# A nanobody against a Paenibacillus DUF4183 protein

The target was a DUF4183 domain-containing protein from Paenibacillus.

Target sequence: MGRKRACTIRRVRTIEIRPKVKRYFYITPTNIELTEDGYVISPKQCMNDRGNAAESFCNFGKAGYFNLYINGVMQGGSLYKVNSRRLALTATGQTIYEGTPIILESIGFYLVKKK

Starting nanobody, numbered sequentially along its chain: QVQLVESGGGPVEAGGSLRLSCAASGRDLDLLIIAWFRQAPGKEREFLSVLNLLSGRISIADSVKGRFTMSRDPAKITVYLQMNGLKPEDTAVYYCAAGFPNGNVPFDDLSRYDDWGQGTQVTVSS

Here is the predicted structure of the unmutated complex.
Amino acid sequence: MGRKRACTIRRVRTIEIRPKVKRYFYITPTNIELTEDGYVISPKQCMNDRGNAAESFCNFGKAGYFNLYINGVMQGGSLYKVNSRRLALTATGQTIYEGTPIILESIGFYLVKKK
Amino acid sequence: QVQLVESGGGPVEAGGSLRLSCAASGRDLDLLIIAWFRQAPGKEREFLSVLNLLSGRISIADSVKGRFTMSRDPAKITVYLQMNGLKPEDTAVYYCAAGFPNGNVPFDDLSRYDDWGQGTQVTVSS
């Protein structure tokens, strides 16, 4: 925190809000049927941004949110549920065909002090 | 892991009714499917019904449709099997089972379910 000084340009401590984004990539290995039941994906089935299997889905809680993309199309929030251990897709009546990218994006925010 | 405890079994006369309860405890309970199965002596486990706790959807096997219904306590992770018009052929050990949704595997496939209760005996006298 800067202190005010007479006759000088005060160095102001600014606080920035910066996003933190974690991504998890699942390429469907077979068709996924959402006709009568949903489908649950675990982090170990997903690759993270560094190309490694994920250990958990990062959940920023109330300080963040998720986006889900199936074949590049953003999914409405009521069509899935996420915690650190599970991504649950609801029974929508669709078939997700083999080789379809499913991408979970976890967005949080943090404060950074700048000079 | 999910722990399941069945209750409500016992003797009943033919034509009577029973309500079975399955109390679930553990992690990720709201993401489960919970199913009822039964096993008569010398027979394989038979699928009866399933509830998806996330969606609220219920599926009931044709063999008991119209006599058995499934429901849940909205305040608890407790599911019920209401059995009406009971017949001696309904005599079996009744199990609840829990697993995660997987639309690629039929509901009557036992591999769908990771956790099983101890079972509760239902005996229907003629």
């Amino acid at each position: 925190m800067g202190r005010k000084r007479a006759c000088t340009i005060r160095r102001v401590r600014t606080i920035e809000i910066r996003p933190k984004v974690k991504r998890y990539f699942y390429i469907t290995p077979t068709n996924i049927e959402l006709t009568e039941d949903g489908y649950v994906i675990s982090p170990k089935q997903c690759m993270n941004d560094r190309g490694n299997a994920a250990e958990s889905f990062c959940n920023f809680g109330k300080a963040g949110y998720f986006n889900l993309y199936i074949n590049g199309v953003m999914q409405g929030g009521s069509l899935y549920k996420v915690n650190s251990r599970r991504l649950a897709l609801t029974a929508t009546g669709q078939t997700i065909y083999e080789g379809t990218p499913i991408i979970l994006e976890s967005i949080g925010f943090y404060l950074v002090k700048k000079k | 892991q999910v722990q399941l405890v069945e209750s409500g079994g016992g003797p009943v006369e033919a034509g009577g009714s029973l309500r079975l309860s399955c109390a679930a405890s553990g992690r990720d309970l709201d993401l489960l499917i919970i199913a009822w199965f039964r096993q008569a002596p010398g027979k394989e486990r038979e699928f009866l019904s399933v509830l998806n706790l996330l969606s609220g959807r219920i599926s009931i096997a044709d063999s008991v449709k119209g006599r058995f219904t499934m429901s849940r306590d909205p305040a608890k992770i407790t599911v019920y099997l209401q059995m009406n018009g009971l017949k001696p052929e309904d005599t079996a050990v009744y199990y609840c089972a829990a697993g995660f949704p997987n639309g690629n595997v039929p509901f009557d496939d036992l591999s769908r379910y990771d956790d099983w209760g101890q079972g509760t005996q239902v005996t229907v006298s003629s």

All structures and binding outcomes here were predicted from models of the interface, and none was measured.

## CDR2 and the surface around target Lys81

With lysine in place of the binder's Ile58, predicted affinity was essentially unchanged, and the starting design remained the current lead. Neither side chain made a lasting contact with the target, which probably explained why this CDR2 position tolerated a change from hydrophobic to charged.

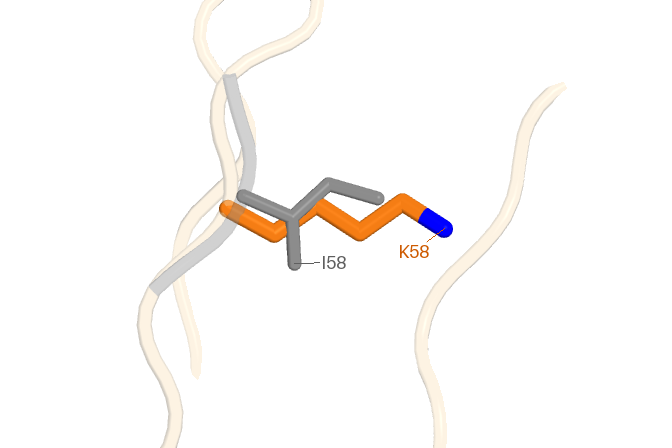
Lysine in place of binder Ile58, with the old side chain gray and the new one orange; target residues, blue in the close-ups, were too distant to draw. Here and below, any dashes link polar atoms that lie close in one sampled model; the text follows the consensus of the predictions, so the two can differ.

Valine in place of Leu54, also in CDR2, sent computed binding down and was not kept. Like leucine, valine rested against target Lys81, but the salt bridge between that lysine and binder Asp30 disappeared. New packing between binder Asp28 and target Arg85 did not make up the difference. The longer leucine may have helped hold Lys81 where its charged tip could meet the aspartate.

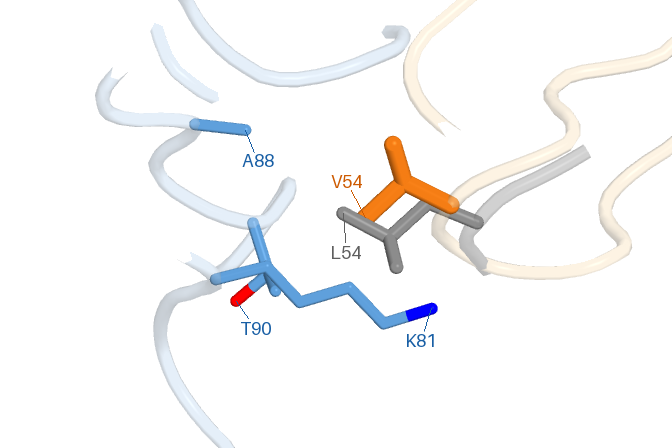
Valine in place of binder Leu54, beside target Lys81, Ala88 and Thr90.

## CDR3 and the target segment from Glu36 to Val40

A variant with tyrosine in place of Pro101 underperformed the current lead by a wide margin in silico. This CDR3 proline had nestled against target Gly38 and Val40, its backbone hydrogen-bonded to that of Val40. The variant could not be placed reliably on the target, so its contacts were unknown. Proline is compact and restricts backbone rotation, and a large aromatic residue may have spoiled both the fit and the shape of the loop.

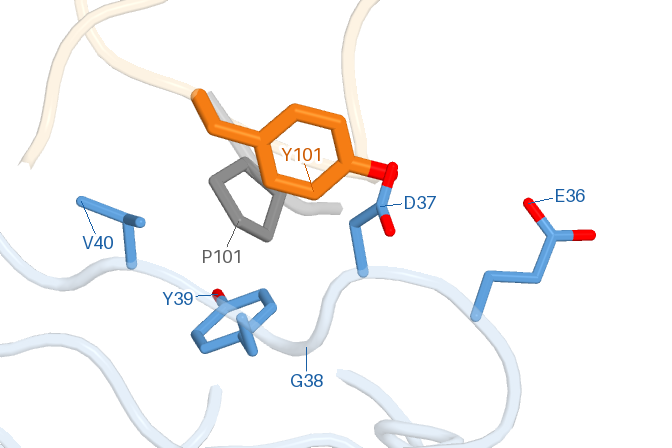
Tyrosine in place of binder Pro101, with target Glu36 through Val40.

Tyrosine in place of Phe107 left computed binding about level and was not carried forward. The phenylalanine ring, farther along CDR3, had lain against target Glu36 and Asp37. Tyrosine stayed against Asp37 and exchanged the packing on Glu36 for a hydrogen bond to its backbone. A hydroxyl gives up bonds to water when it bonds to a protein, so the trade may have been roughly even.

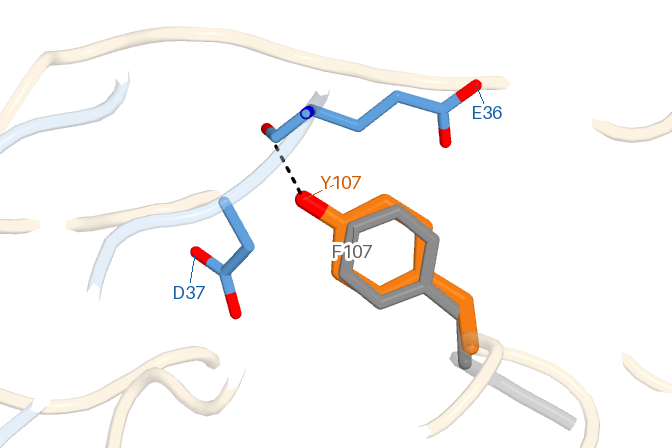
Tyrosine in place of binder Phe107, next to target Glu36 and Asp37.

Alanine in place of Ile33, together with serine in place of Phe100, made the nanobody far less likely to bind, by the model. Ile33 in CDR1 had only grazed target Asp37, whereas Phe100 in CDR3 had pressed against target Val40 and Arg86. No dependable bound structure emerged. Loss of the aromatic ring was the more obvious suspect, but Ile33 might have supported the binder's own loops, and neither replacement was tried alone.

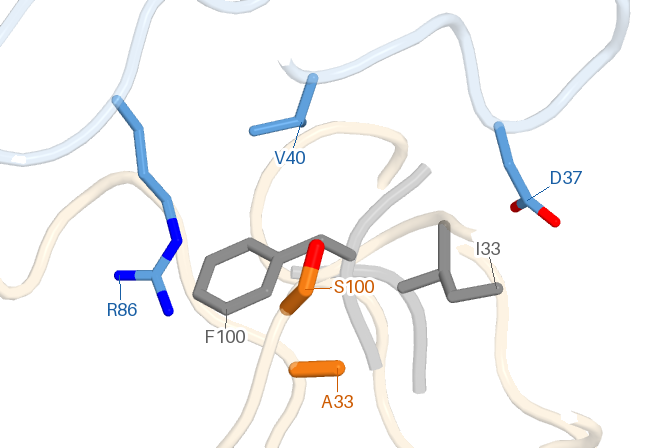
Alanine in place of binder Ile33 and serine in place of Phe100, with target Asp37, Val40 and Arg86.

Predicted affinity was much lower with asparagine in place of Gly103. The glycine had joined CDR3 to target Gly38 through a hydrogen bond between backbones, and the variant's position on the target was uncertain. Where main chains approach so closely, glycine's small size and conformational freedom may be hard to replace.

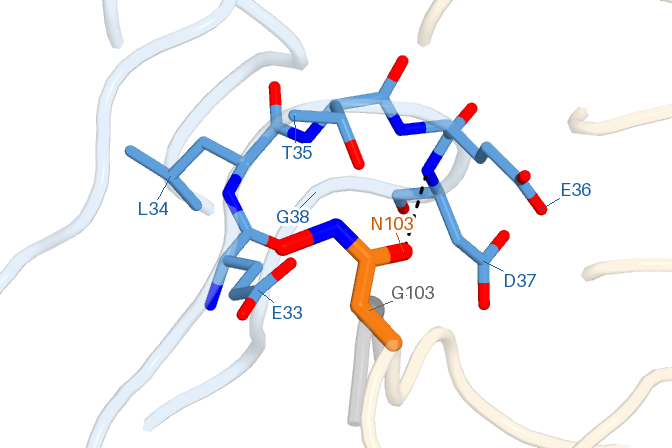
Asparagine in place of binder Gly103, with target Glu33 through Gly38.

With tyrosine in place of Arg112, computed binding dropped steeply. This CDR3 arginine had formed a salt bridge with target Asp37, which a neutral tyrosine could not reproduce. The model settled on no convincing complex, but the result suggested that this acidic target loop favored a positively charged partner.

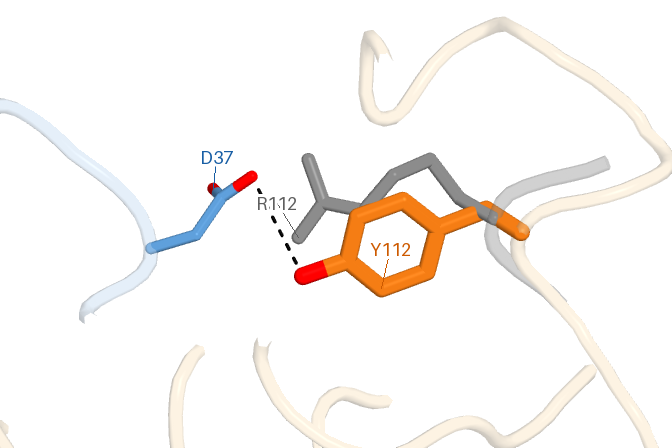
Tyrosine in place of binder Arg112, near target Asp37.

Arginine in place of Pro101 gave far lower predicted affinity. Proline's fit against target Gly38 and Val40 gave way to an arrangement too uncertain to interpret. Although the target's acidic Glu36 and Asp37 lay nearby, a positive charge apparently could not compensate for losing a small, rigid residue here.

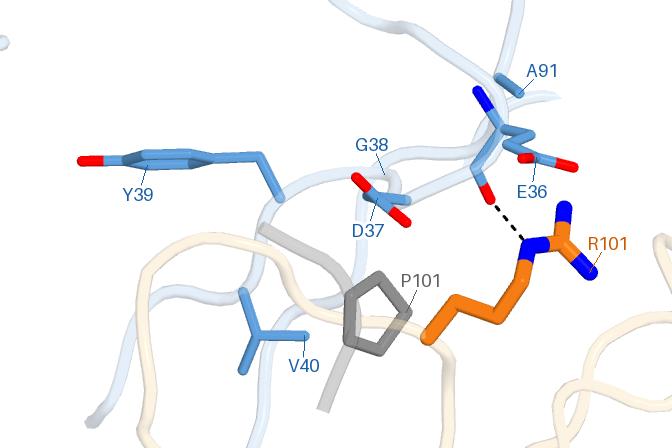
Arginine in place of binder Pro101, with target Glu36 through Val40 and Ala91.

## CDR2 between target Lys81 and the acidic loop

The model judged a variant with glutamate in place of Leu54 much less likely to bind than the current lead, still the starting design. Leucine had leaned on target Lys81, and the variant yielded no trustworthy geometry. Glutamate can pair with lysine, but Lys81 already had a partner in binder Asp30. Together with the valine result, this suggested that position 54 needed a nonpolar side chain with enough reach.

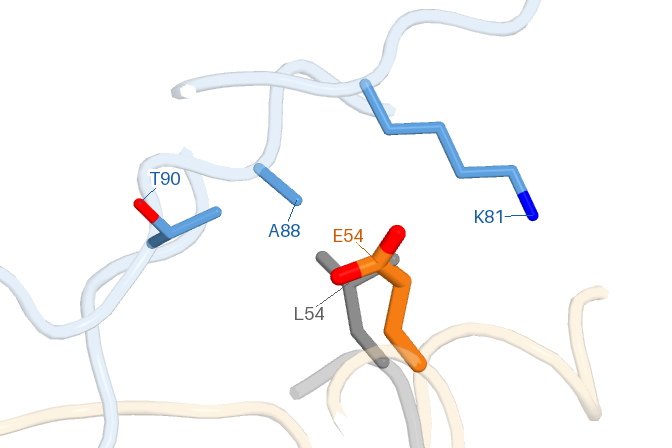
Glutamate in place of binder Leu54, beside target Lys81, Ala88 and Thr90.

With lysine in place of Asn52, computed binding went up, and this variant became the current lead. Asparagine had hydrogen-bonded to target Asp37, whereas lysine reached the backbone of target Glu36. Elsewhere, binder Leu54 gained packing against target Thr90, and binder Pro101 against target Tyr39. A long, positive side chain plausibly suited the acidic loop, although the lysine formed no salt bridge in the model.

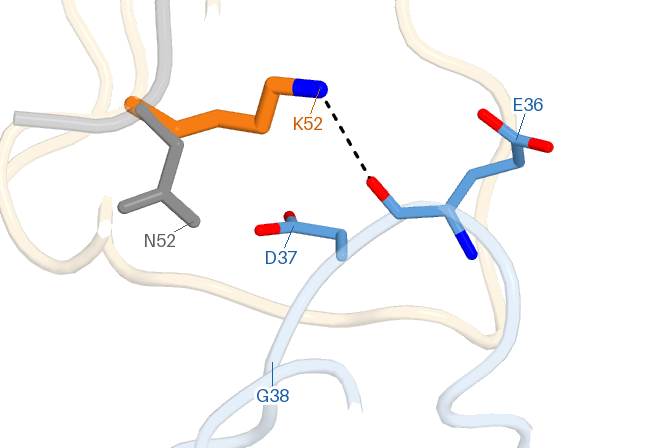
Lysine in place of binder Asn52, with target Glu36, Asp37 and Gly38.

## The target strand at Tyr39 and Val40

Lysine in place of Pro101 underperformed the new lead severely in silico. Proline had covered target Gly38, Tyr39 and Val40 while keeping its backbone bond to Val40, and no reliable contacts could be assigned to lysine. As with arginine, a long, flexible chain seemed a poor substitute for the ring.

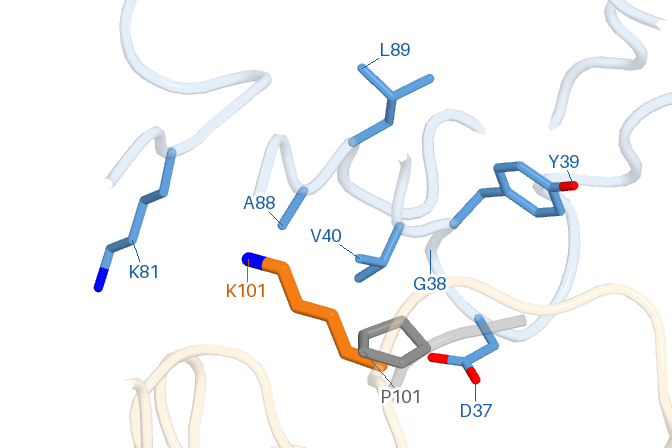
Lysine in place of binder Pro101, superimposed on the earlier design's pose, with target Asp37 through Val40, Lys81, Ala88 and Leu89.

Another variant combined lysine in place of Arg57 with valine in place of Pro101, and its predicted affinity was far lower. Arg57 in CDR2 had merely brushed target Ala91, in contrast to proline's close fit along target Gly38 to Val40. The variant's binding mode was unresolved. The earlier results at position 101 pointed to valine, implying that even a small hydrophobic residue could not stand in for proline, but an effect from position 57 could not be excluded.

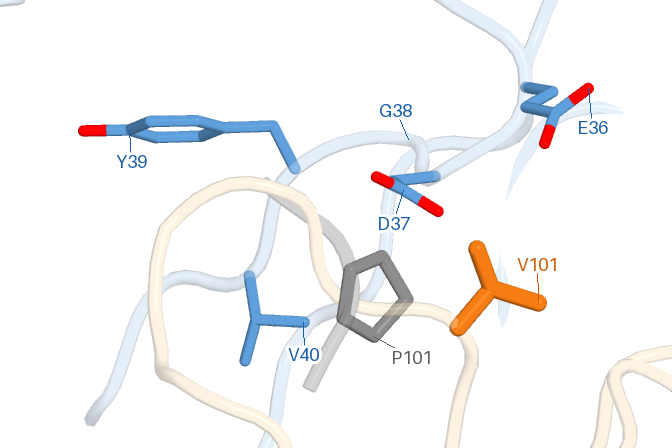
Valine in place of binder Pro101, with target Glu36 through Val40.

## CDR1 and the target strand from Lys81 to Asn83

Phenylalanine in place of Leu31, paired with aspartate in place of Ser55, outperformed the current lead in silico, and both replacements were carried forward alongside Lys52. Leu31 in CDR1 had touched target Lys81, Arg86 and Ala88. Phenylalanine preserved those contacts and extended them to Val82 and Asn83. In CDR2, Ser55 had made no persistent contact, and aspartate only skimmed target Ala91. Broader coverage by the flat aromatic ring was a reasonable explanation, though no variant separated the two contributions.

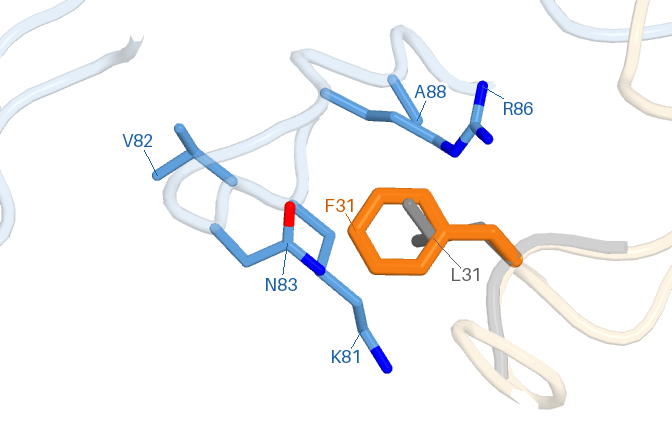
Phenylalanine in place of binder Leu31, with target Lys81, Val82, Asn83, Arg86 and Ala88.

## Along the CDR3 backbone and across to CDR1

Predicted affinity was higher with alanine in place of Gly99, and the variant took over as the current lead. Neither residue was in steady touch with the target, so the contacts did not explain the gain. One possibility was that alanine, which allows fewer backbone conformations, steadied CDR3 just ahead of binder Phe100 and Pro101.

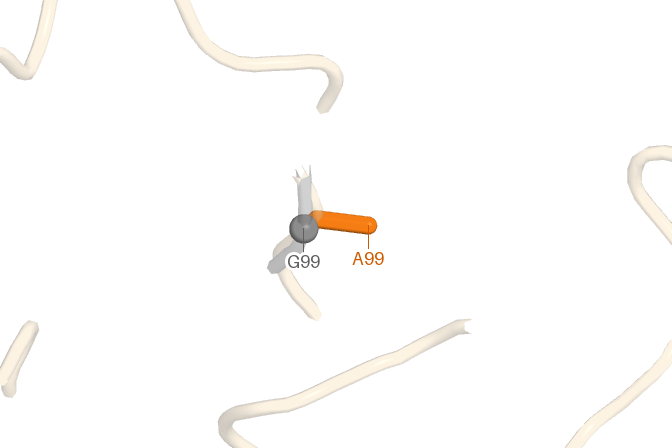
Alanine in place of binder Gly99, with no target residue near enough to draw.

With tyrosine in place of Phe31 and serine in place of Gly103, computed binding went down, and neither was kept. Tyrosine retained packing against target Lys81, Asn83, Arg86 and Ala88 and added a hydrogen bond to the Asn83 backbone, but lost touch with Val82. Serine kept the backbone bond to target Gly38, rested against Asp37 and bonded to the backbone of Glu33.

The neighbors in CDR3 changed partners too. Binder Asn102 no longer lay against target Tyr39, and binder Asn104 lost its bond to the Glu33 backbone while gaining one to target Thr30. Serine may thus have made its contacts at its neighbors' expense, although either replacement could have caused the decline.

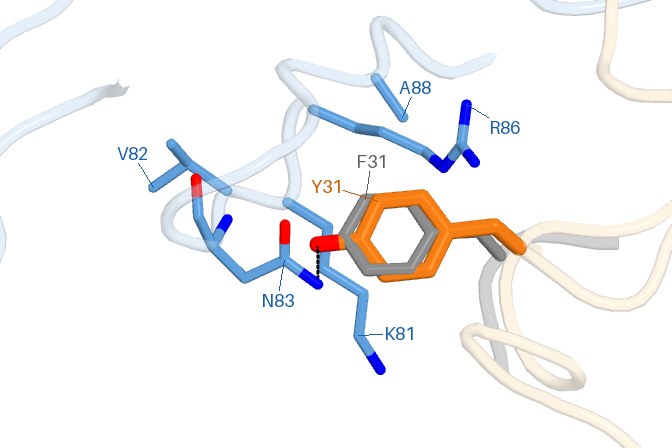
Tyrosine in place of binder Phe31, with target Lys81, Val82, Asn83, Arg86 and Ala88.

Tyrosine in place of Gly103 left the nanobody far less likely to bind, according to the model. Where glycine had paired with the backbone of target Gly38, the variant found no well-defined position. A bulky ring probably could not fit without pushing the two loops apart.

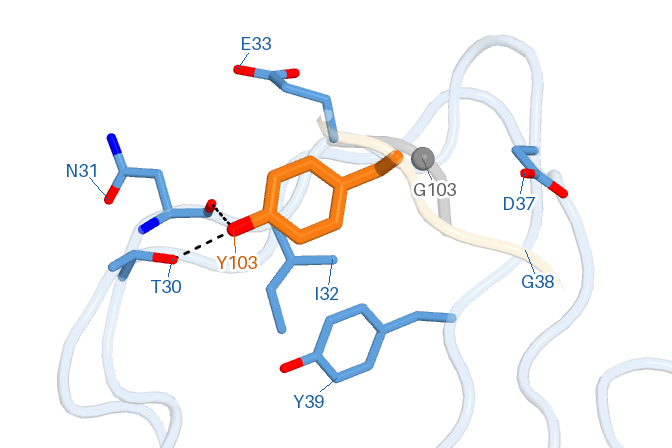
Tyrosine in place of binder Gly103, with target Thr30 through Glu33 and Asp37 through Tyr39.

Asparagine in place of Gly103, now tried on the lead carrying Ala99, again lowered predicted affinity sharply. This time the contacts could be read. Asparagine kept the backbone bond to target Gly38, packed against Glu33, Leu34 and Asp37, and hydrogen-bonded to Thr35 and to the backbones of Glu33, Thr35, Glu36 and Asp37. Yet, as in the serine variant, binder Asn102 lost its packing on target Tyr39, and binder Asn104 its bond to the Glu33 backbone. The added contacts apparently did not repay the cost of disturbing the loop and stripping water from polar groups.

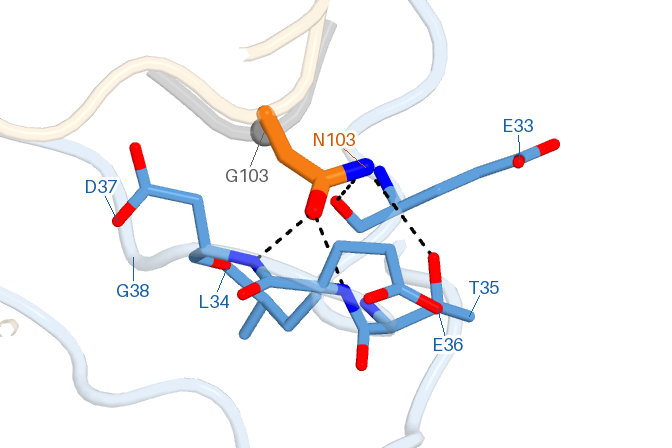
Asparagine in place of binder Gly103, alongside target Glu33, Leu34, Thr35, Glu36, Asp37 and Gly38.

## The whole interface

The best design overall carried phenylalanine in place of Leu31, lysine in place of Asn52, aspartate in place of Ser55 and alanine in place of Gly99. Its predicted affinity was far higher than that of the starting nanobody, and its interface was modeled with confidence.

Final sequence: QVQLVESGGGPVEAGGSLRLSCAASGRDLDFLIIAWFRQAPGKEREFLSVLKLLDGRISIADSVKGRFTMSRDPAKITVYLQMNGLKPEDTAVYYCAAAFPNGNVPFDDLSRYDDWGQGTQVTVSS

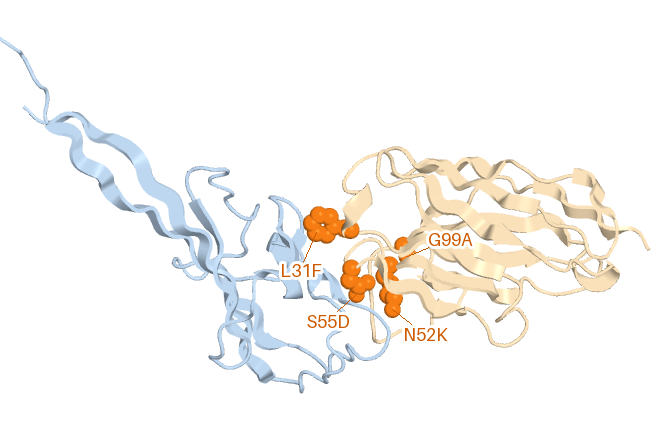
The whole final complex, with the target pale blue, the binder pale orange and side chains that differ from the start as orange spheres.

The predictions favored a binder whose CDR3 lay backbone to backbone with target Gly38 and Val40. That meant an aromatic Phe100, a rigid Pro101 and a bare Gly103, with Asn102 against target Tyr39, Asn104 bonded to the backbones of target Asn31 and Glu33, and alanine preferred to glycine at position 99. Around the target's acidic Glu36 and Asp37, they favored positive side chains at binder positions 52 and 112 and either phenylalanine or tyrosine at 107.

On the target's basic surface, the favored design paired binder Asp28 with Arg85 and Arg86, and binder Asp30 with Lys81, although neither aspartate was varied. Beside these salt bridges, nonpolar packing came from binder Leu54 and from Phe31, whose benefit was seen only together with Asp55. The predictions argued against shortening Leu54 or making it acidic, giving up the charge of Arg112, shrinking Ile33 and Phe100 together, replacing Pro101, or adding a side chain at Gly103, even one that offered new hydrogen bonds.